Target: dihydrodipicolinate synthase family protein from Agromyces sp. Soil535.

Target sequence: MNTIATETGLGIVLQDYPVASRVSVTSSHVIEIVGRSDAIVAVKSEAPPTSVAISDITTATDLPVFGGLGGLGLLDELAAGSAGAMTGFSFPEVLSRVVTAWRSGGYEDARTHYIEWLPLVNFEAQPGIGIAIRKASLHLRGIFGSEAVREPGPTMTDVLWSMLRQHHRFLPTHNGRN

Starting binder sequence: MRFNLYEEDGKRFVLQGKDIPAPMAIALADYFAREDGYSRVIKDPKTGKLFLFRPDGSVSEIENANLVDTR

Computed backbone of the complex, before any changes:
Amino acid sequence: MNTIATETGLGIVLQDYPVASRVSVTSSHVIEIVGRSDAIVAVKSEAPPTSVAISDITTATDLPVFGGLGGLGLLDELAAGSAGAMTGFSFPEVLSRVVTAWRSGGYEDARTHYIEWLPLVNFEAQPGIGIAIRKASLHLRGIFGSEAVREPGPTMTDVLWSMLRQHHRFLPTHNGRN
Amino acid sequence: MRFNLYEEDGKRFVLQGKDIPAPMAIALADYFAREDGYSRVIKDPKTGKLFLFRPDGSVSEIENANLVDTR
């Protein structure tokens, strides 16, 4: 169990994290671990099917449960009782806004805010290339200043750059937020 | 609160992003460490505190790291 420093406003977050092993951790294992520790302040659940795992954990504990997996399942995970998503989506403030809309207006409000971003969420969530796309998108935003792309992993191609730039051109227009 | 975010490059950690809001820096450090297999360090510039994010998903406060702030 790993500790995140409290000076940042963070407690210990238990991650249901599949390692590069052939074994996955079940919801009942997560529930057992949470029941034994007062230091755990949240759970991040990424075991598919994520809505089922989140529903099981939120039913068994009072801790906030977060999804992941690029935010692609966010609406259904919120409906299952999640507190949001902890993911590498290149506009994480958008995911926070969707959660706020859920809390104030429920499914319909959250869906309205989320659907506008779904093309980019989906584009970034592609297996095997999502890391490169997210770094490139964060670079376009000016958040990542590094121009280096790590080798030997998959890198952006001209086709992927063209698609990413088009997604950015069609992002929702919001006053005071970007 | 804001952090600078560094990516592992050999024995060094090279600046990846500067002055990032804490929730974003933590989410990005966690995501990239787990997904690309290169550890991340975030630094609180006010206190000098360092937090290491590992590919296995573990996080710990550390005292020292070889940080490179160039490009």

Nothing here was measured: all structures and effects on binding came from computational prediction.

## Candidate 1: Y31R/F32L

Both mutations fell in the binder's helix. Tyr31 lay against the target's Gly88 and Arg134 and hydrogen-bonded to that arginine, while Phe32 sat among the target's Ile131, Arg134, Lys135, Leu138 and Phe144. The prediction was that, with Y31R/F32L built in, the target would find the binder a far looser partner. No reliable bound arrangement emerged, and the starting design remained the parent sequence. Arg31 may have been repelled by the target's Arg134, and leucine may have underfilled the phenylalanine's site, but the two effects were not separated.

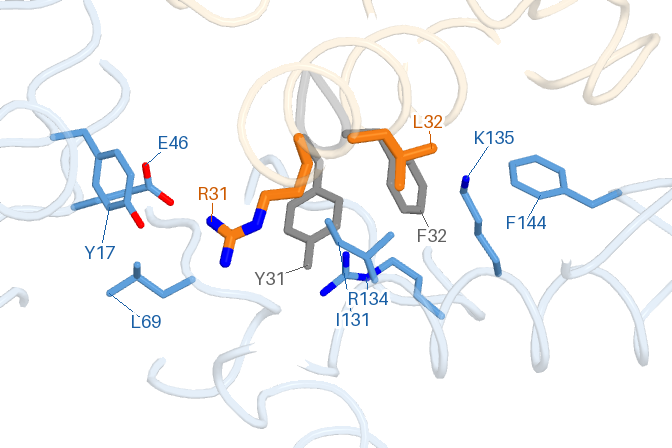
Y31R/F32L near target Ile131, Arg134, Lys135 and Phe144, with old side chains in gray, new ones in orange and target residues in blue. Here and below, any dashes link polar atoms that lie close in one sampled model; a bond that most other predictions lack is treated as absent in the text.

## Candidate 2: L15A/R71Q

Neither Leu15, in the binder's second strand, nor its C-terminal Arg71 had a lasting contact with the target. L15A/R71Q was predicted to leave the binder holding on about as tightly as before, and was not kept. Ala15 stayed clear, and Gln71 only grazed the target's Ser146. The binder shifted, its Arg34 and Glu35 gaining hydrogen bonds to the target's Gln15 and Tyr17, respectively. Both mutated sites were probably too peripheral to matter much.

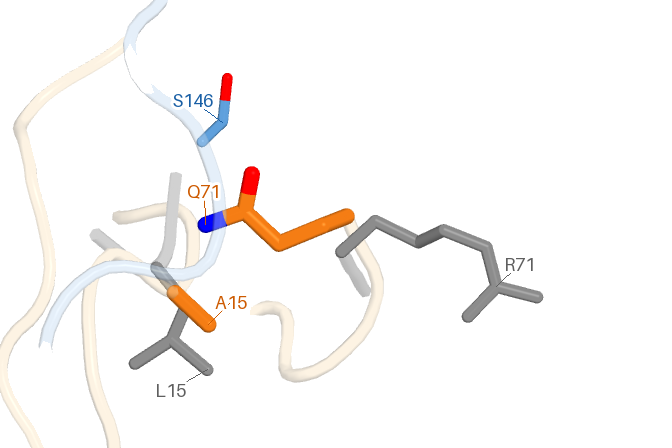
L15A/R71Q, shown with target Ser146.

## Candidate 3: F32D/Y38R

The binder's Phe32 occupied the largely nonpolar patch around the target's Leu138 and Phe144, and Tyr38, in the loop after the helix, rested on the target's Arg150. The modelled grip of the F32D/Y38R variant loosened, so the parent sequence stood.

Asp32 still touched the target's Ile131 and formed a salt bridge with Arg134, but no longer packed against Leu138 or Phe144. Arg38 met the target's Pro152 and brought positive charge close to Lys135. As the binder moved, it found new contacts nearby, but its first strand lost packing on the target's Phe144 and Arg150 and a hydrogen bond to the latter. An exposed salt bridge was probably poor compensation for buried aromatic surface.

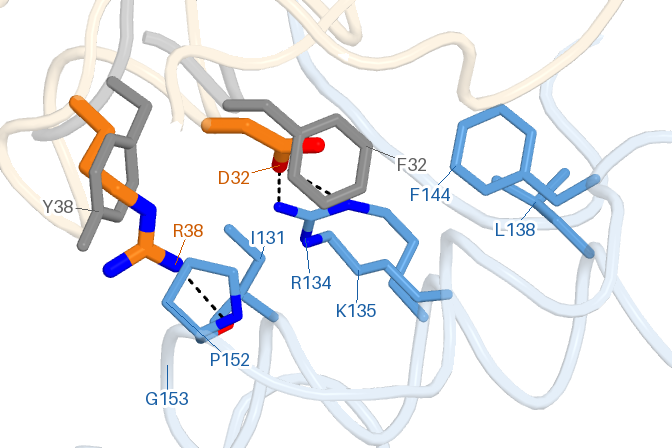
F32D/Y38R, shown with target Ile131, Arg134, Lys135, Leu138, Phe144 and Pro152.

## Candidate 4: L15I/V59L

These conservative mutations replaced the binder's Leu15 and, in its fifth strand, Val59, neither of which touched the target consistently. The predicted effect of L15I/V59L was binding that was neither stronger nor weaker, and the parent sequence was retained. Ile15 remained out of contact, and Leu59 brushed the target's Ile4 and Ala5. In the shifted complex, the binder's Tyr31 gained packing and a backbone hydrogen bond at the target's Ile131. The new side chains apparently buried too little to make a difference.

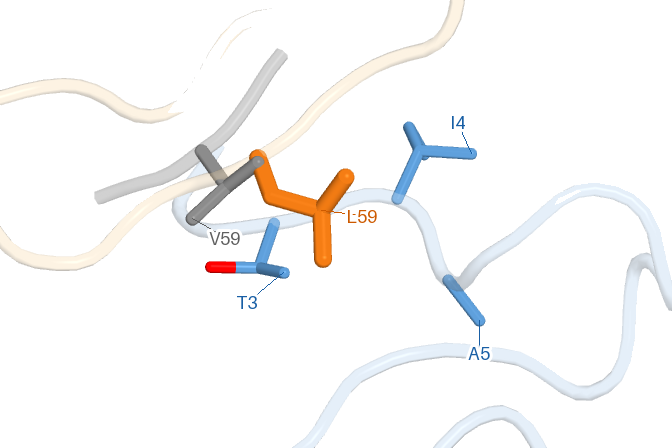
V59L beside target Thr3, Ile4 and Ala5.

## Candidate 5: F3I/E35D/F51T/S58Q

Of these binder residues, only Glu35 in the helix had a steady contact, with the target's Ile131. Phe3 lay near the N-terminus, and Phe51 and Ser58 in the fourth and fifth strands. In the computational screen, F3I/E35D/F51T/S58Q was predicted to weaken binding greatly, and it was dropped. The complex could not be modelled with confidence. The shorter Asp35 may have missed the target's Ile131, or removing the phenylalanines may have disturbed the binder's own fold; the contacts did not settle the cause.

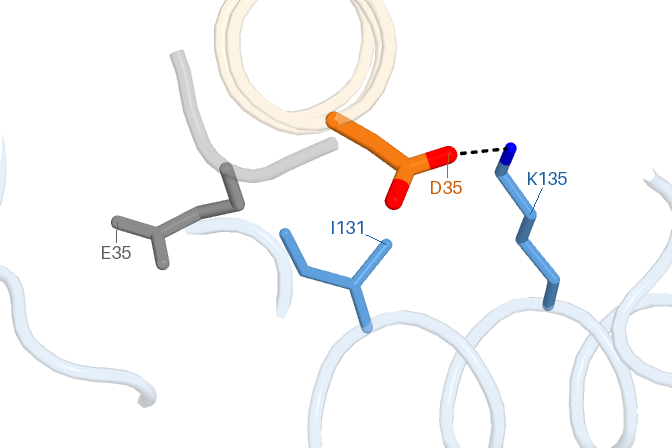
E35D beside target Ile131 and Lys135.

## Candidate 6: M1N/E7K

The binder's Met1 only skimmed the target's Glu7. The binder's own Glu7, in its first strand, formed salt bridges with the target's Lys135 and Arg150 and also packed against the arginine. The predicted outcome of M1N/E7K was a less stable complex, and the parent sequence was unchanged. No dependable placement of the binder was found. Charge reversal was the likelier cause, since lysine would face positive side chains that had paired with the glutamate.

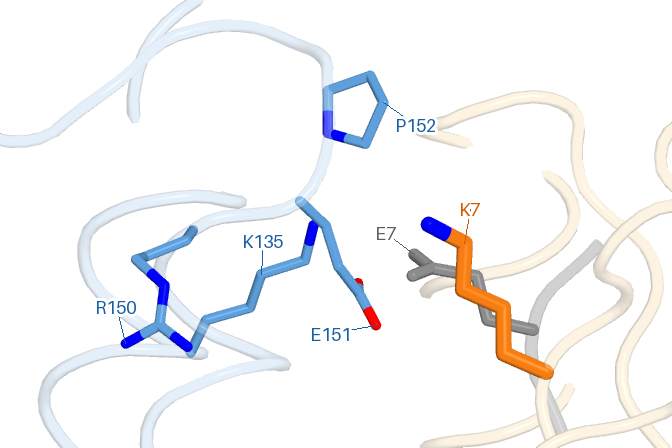
E7K near target Lys135, Arg150, Glu151 and Pro152.

## Candidate 7: Q16E/A27S/V59A/E61R

Gln16, in the binder's second strand, packed against the target's Phe144 and made a backbone-to-backbone hydrogen bond with Gly145. In the helix, the binder's Ala27 grazed the target's Thr87, while its Val59 and Glu61 had no regular partners. With Q16E/A27S/V59A/E61R engineered in, the target was expected to find the binder a tighter partner, and this became the parent sequence.

Glu16 kept the glutamine's contacts and added a salt bridge to the target's Lys135. Ala59 packed on the target's Thr6 and paired backbones with its Glu7. Ser27 lightly touched the target's Met86 and Thr87, and Arg61 stayed free. The binder moved, losing the bridge from its Asp36 to the target's Lys135 and the packing of its Phe32 on Arg134. The new charge pair and the backbone pairing were both plausible contributors, though neither was tested alone.

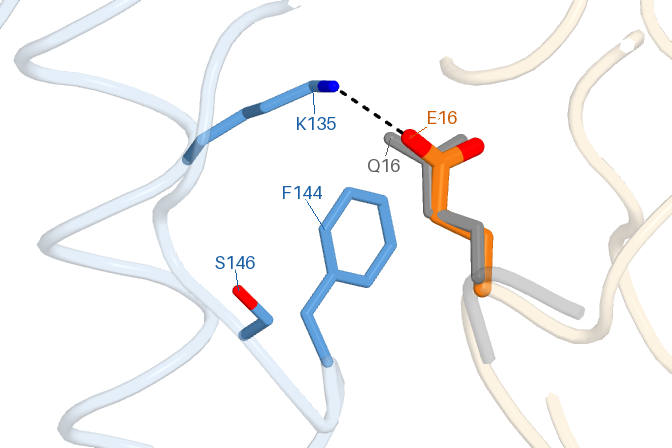
Q16E beside target Lys135, Phe144 and Ser146.

## Candidate 8: I20W/R34M/S58L/S60F

The binder's Ile20, in a loop, rested on the target's Ile143. Its Arg34, in the helix, packed against the target's Tyr17 and formed a salt bridge with Glu46, though it lay near the like-charged Lys44. The binder's Ser58 and Ser60 lightly touched the target's N-terminal region. As modelled, I20W/R34M/S58L/S60F left the binder holding the target far less tightly, and it was discarded. The prediction gave no trustworthy complex. Bulky replacements at close contacts may have crowded the interface, and methionine could not hydrogen-bond as arginine could.

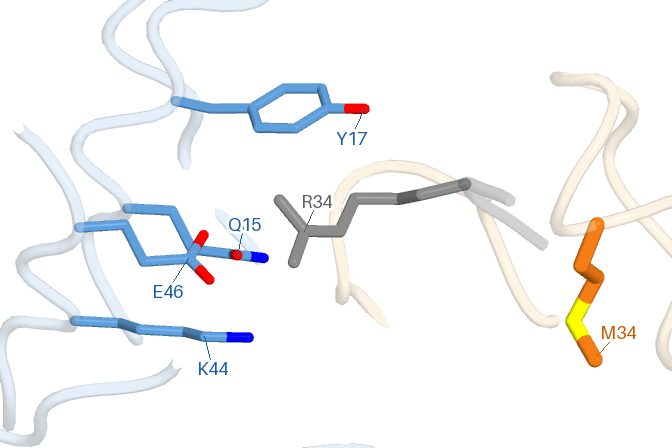
R34M near target Gln15, Tyr17, Lys44 and Glu46, with the variant laid onto the parent sequence's pose.

## Candidate 9: M24D/A59I

Met24, early in the binder's helix, lay against the target's Pro92 and Ile143, and the binder's Ala59 contacted the target's Thr6 and Glu7. The computed grip of the M24D/A59I variant tightened, and it took over as the parent sequence.

Asp24 kept the contact with Pro92 but sat near the target's negatively charged Glu93, and Ile59 only brushed the target's Ile4 and Leu10. With the binder repositioned, its Glu7 regained a salt bridge to the target's Arg150, while its Arg34 lost the one to Glu46. The local contacts did not explain the gain, which may have come from the new seating.

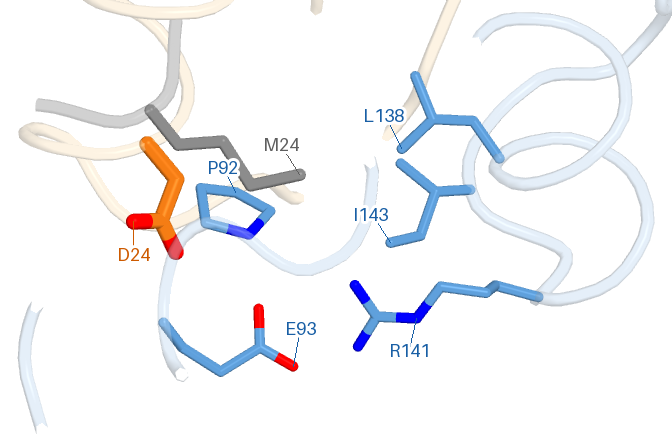
M24D near target Pro92, Glu93, Leu138, Arg141 and Ile143.

## Candidate 10: L28Q/Y31K/R34A/S58N

In the binder's helix, Leu28 packed on the target's Gly88 and Leu138, Tyr31 held Gly88 and Arg134, and Arg34 now hydrogen-bonded to the target's Gln15. The binder's Ser58 had no steady contact. The predicted effect of L28Q/Y31K/R34A/S58N was much weaker binding, so it was not carried forward. No convincing bound structure was obtained. Glutamine would put a polar group into a nonpolar contact, lysine would face the target's Arg134, and alanine had no side-chain hydrogen bond to offer. Any of these could have contributed.

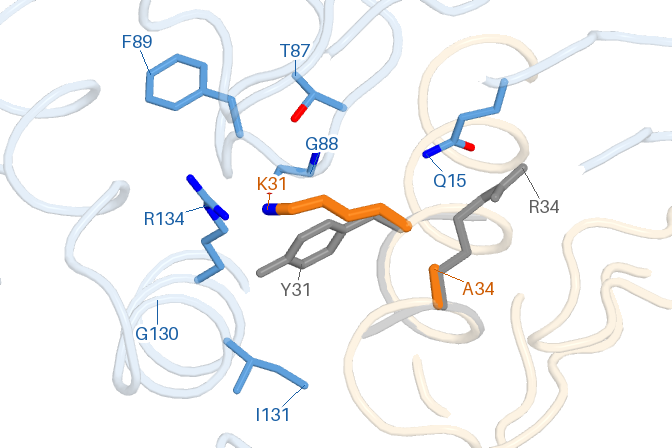
Y31K/R34A near target Gln15, Thr87, Gly88, Ile131 and Arg134, with the variant laid onto the parent sequence's pose.

## Candidate 11: D30Q/R34S

These binder residues lay one helical turn apart. Asp30 formed a salt bridge with the target's Lys44 and packed on Met86, while Arg34 bonded to the target's Gln15 but carried positive charge close to Lys44. In the screen, D30Q/R34S was predicted to strengthen binding, and it became the parent sequence.

Gln30 hydrogen-bonded to the target's Gln15 and Lys44 and packed against Lys44 and Met86. Ser34 preserved the hydrogen bond to Gln15. Together they seemed to relieve the repulsion while extending the polar network, which may have made up for the lost salt bridge.

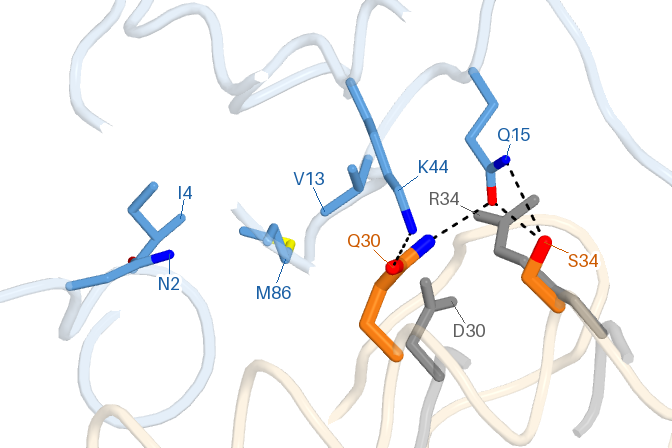
D30Q/R34S beside target Val13, Gln15, Lys44 and Met86.

## Candidate 12: D24T/G57W

The binder's Asp24 by now packed against the target's Pro92 and Glu93 and hydrogen-bonded to the Glu93 backbone. Gly57, in the binder's fifth strand, paired backbones with the target's Val13. The computed outcome of D24T/G57W was a greatly destabilized complex, and the parent sequence stayed.

Thr24 retained only the Pro92 contact. Trp57 lost the backbone pairing and lay across the target's Gln15, Lys44 and Met86. The binder shifted, its Leu28 trading the target's Pro92 for Phe144, and hydrogen bonds from its Gln30 to Lys44 and its Lys18 to Ile143 broke. The large ring probably intruded on Gln30's site, although D24T may have shared the blame.

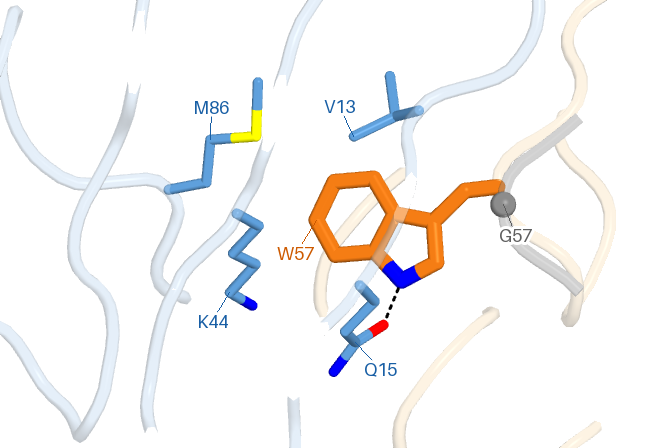
G57W beside target Val13, Gln15, Lys44 and Met86.

## Candidate 13: P23Y/Y31W

Pro23, in the binder's helix, just reached the target's Asn2. The binder's Tyr31 packed on the target's Thr87, Gly88 and Arg134, and hydrogen-bonded to Arg134 and the Ile131 backbone. Given P23Y/Y31W, the target was predicted to find the binder a looser partner, and neither mutation was kept.

Tyr23 gained packing on the target's Asn2 and Ser96 and a hydrogen bond to the Ala85 backbone. Trp31 packed in the tyrosine's site but made none of its hydrogen bonds. This suggested that the hydroxyl mattered as well as the ring, though losing the proline could also have had a cost.

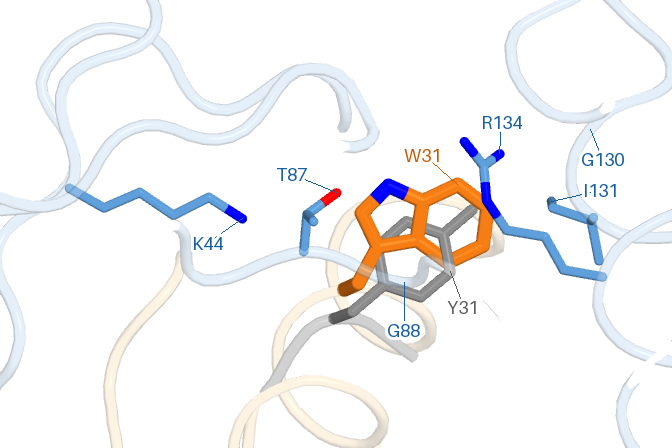
Y31W among target Thr87, Gly88, Ile131 and Arg134.

## Candidate 14: G17I/I26H/Y31D/I59L

The binder's Gly17, in the second strand, grazed the target's Ile143 and Phe144, and its Ile26, in the helix, grazed Asn2 and Thr6. Tyr31 sat as before, and Ile59 packed on the target's Ala5 and paired backbones with Gly11. G17I/I26H/Y31D/I59L was expected to leave the binder gripping far less tightly, and was set aside.

Ile17 packed on the target's Phe144, His26 lost contact, and Leu59 met Thr6 without the backbone pairing. Asp31 formed salt bridges with the target's Lys44 and Arg134 and hydrogen bonds to Thr87 and Gly88, but approached the acidic Glu46. The displaced binder gained some contacts, yet its Leu5 and Glu16 left the target's Phe144 and its Glu8 lost a hydrogen bond to Arg150. The new polar contacts apparently could not offset the lost ring and disturbed strands.

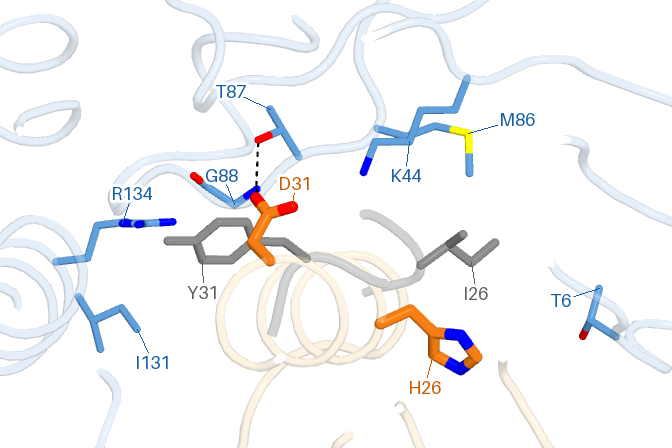
Y31D/I26H, shown with target Thr6, Lys44, Thr87, Gly88 and Arg134.

## Candidate 15: E7Y/Q30E/Y38F/R71A

The binder's Glu7 formed a salt bridge with the target's Lys135 and, like its Tyr38, packed on Arg150. Its Gln30 hydrogen-bonded to the target's Gln15 and Lys44, and its Arg71 skimmed Ser146. The predicted grip of the E7Y/Q30E/Y38F/R71A variant loosened, and it did not replace the parent sequence.

Tyr7 and Phe38 both packed on the target's Arg150, but the bridge to Lys135 was gone. Glu30 kept the Gln15 bond and formed a salt bridge with Lys44. Ala71 made no contact, and the binder's Phe51 came away from the target's Thr6. Losing the acid at position 7 was a plausible cause, in line with candidate 6, but was not isolated.

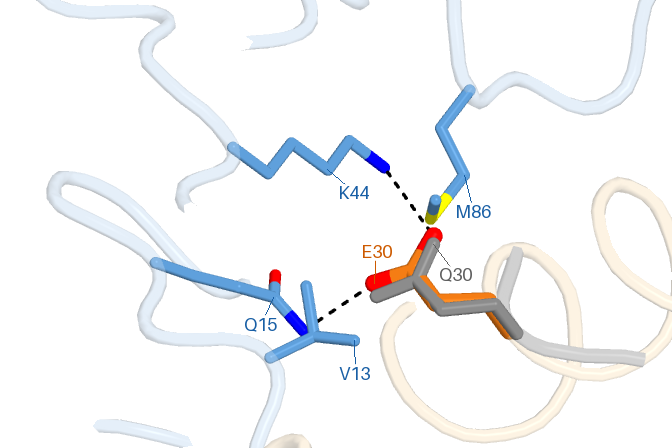
Q30E beside target Val13, Gln15, Lys44 and Met86.

## Final design

The best design was candidate 11, which carried Q16E/M24D/A27S/D30Q/R34S/V59I/E61R relative to the start. It had a confidently modelled interface and was predicted to bind far better than the starting binder.

Final sequence: MRFNLYEEDGKRFVLEGKDIPAPDAISLAQYFASEDGYSRVIKDPKTGKLFLFRPDGSISRIENANLVDTR

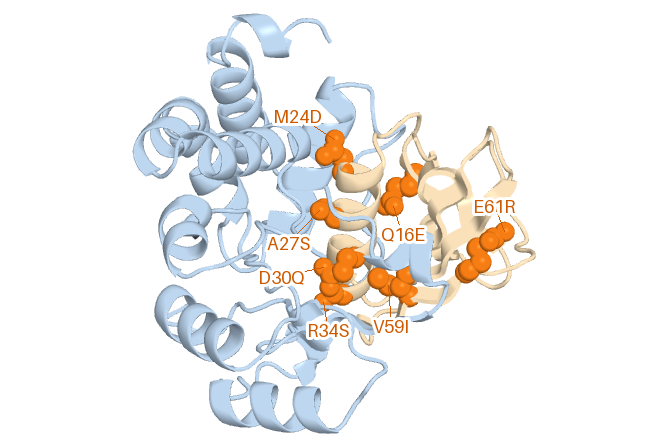
The final complex, with the target in pale blue, the binder in pale orange and side chains that differ from the start as orange spheres.

## What the target wants

The predictions favored a binder helix with Leu28 and Phe32 covering the nonpolar surface around the target's Leu138, and Tyr31 supplying both a ring over Gly88 and hydrogen bonds to Arg134 and the Ile131 backbone. The binder's Leu5 and Ile20 extended the packing to the target's Phe144 and Ile143. Acidic side chains at binder positions 7, 9 and 16 suited the target's Lys135 and Arg150, while neutral, polar Gln30 and Ser34 suited its Gln15 and Lys44. The binder's Asp24 hydrogen-bonded to the target's Glu93 backbone despite the like charge, and its Gly57 and Ile59 paired backbones with the target's Val13 and Gly11.

The predictions argued against replacing Tyr31 or Phe32, making position 28 polar, removing the acid at position 7, placing positive charge near the target's Lys44, Arg134 or Lys135, and adding bulk at position 57. Because every candidate combined mutations, these preferences remained inferences about the individual positions.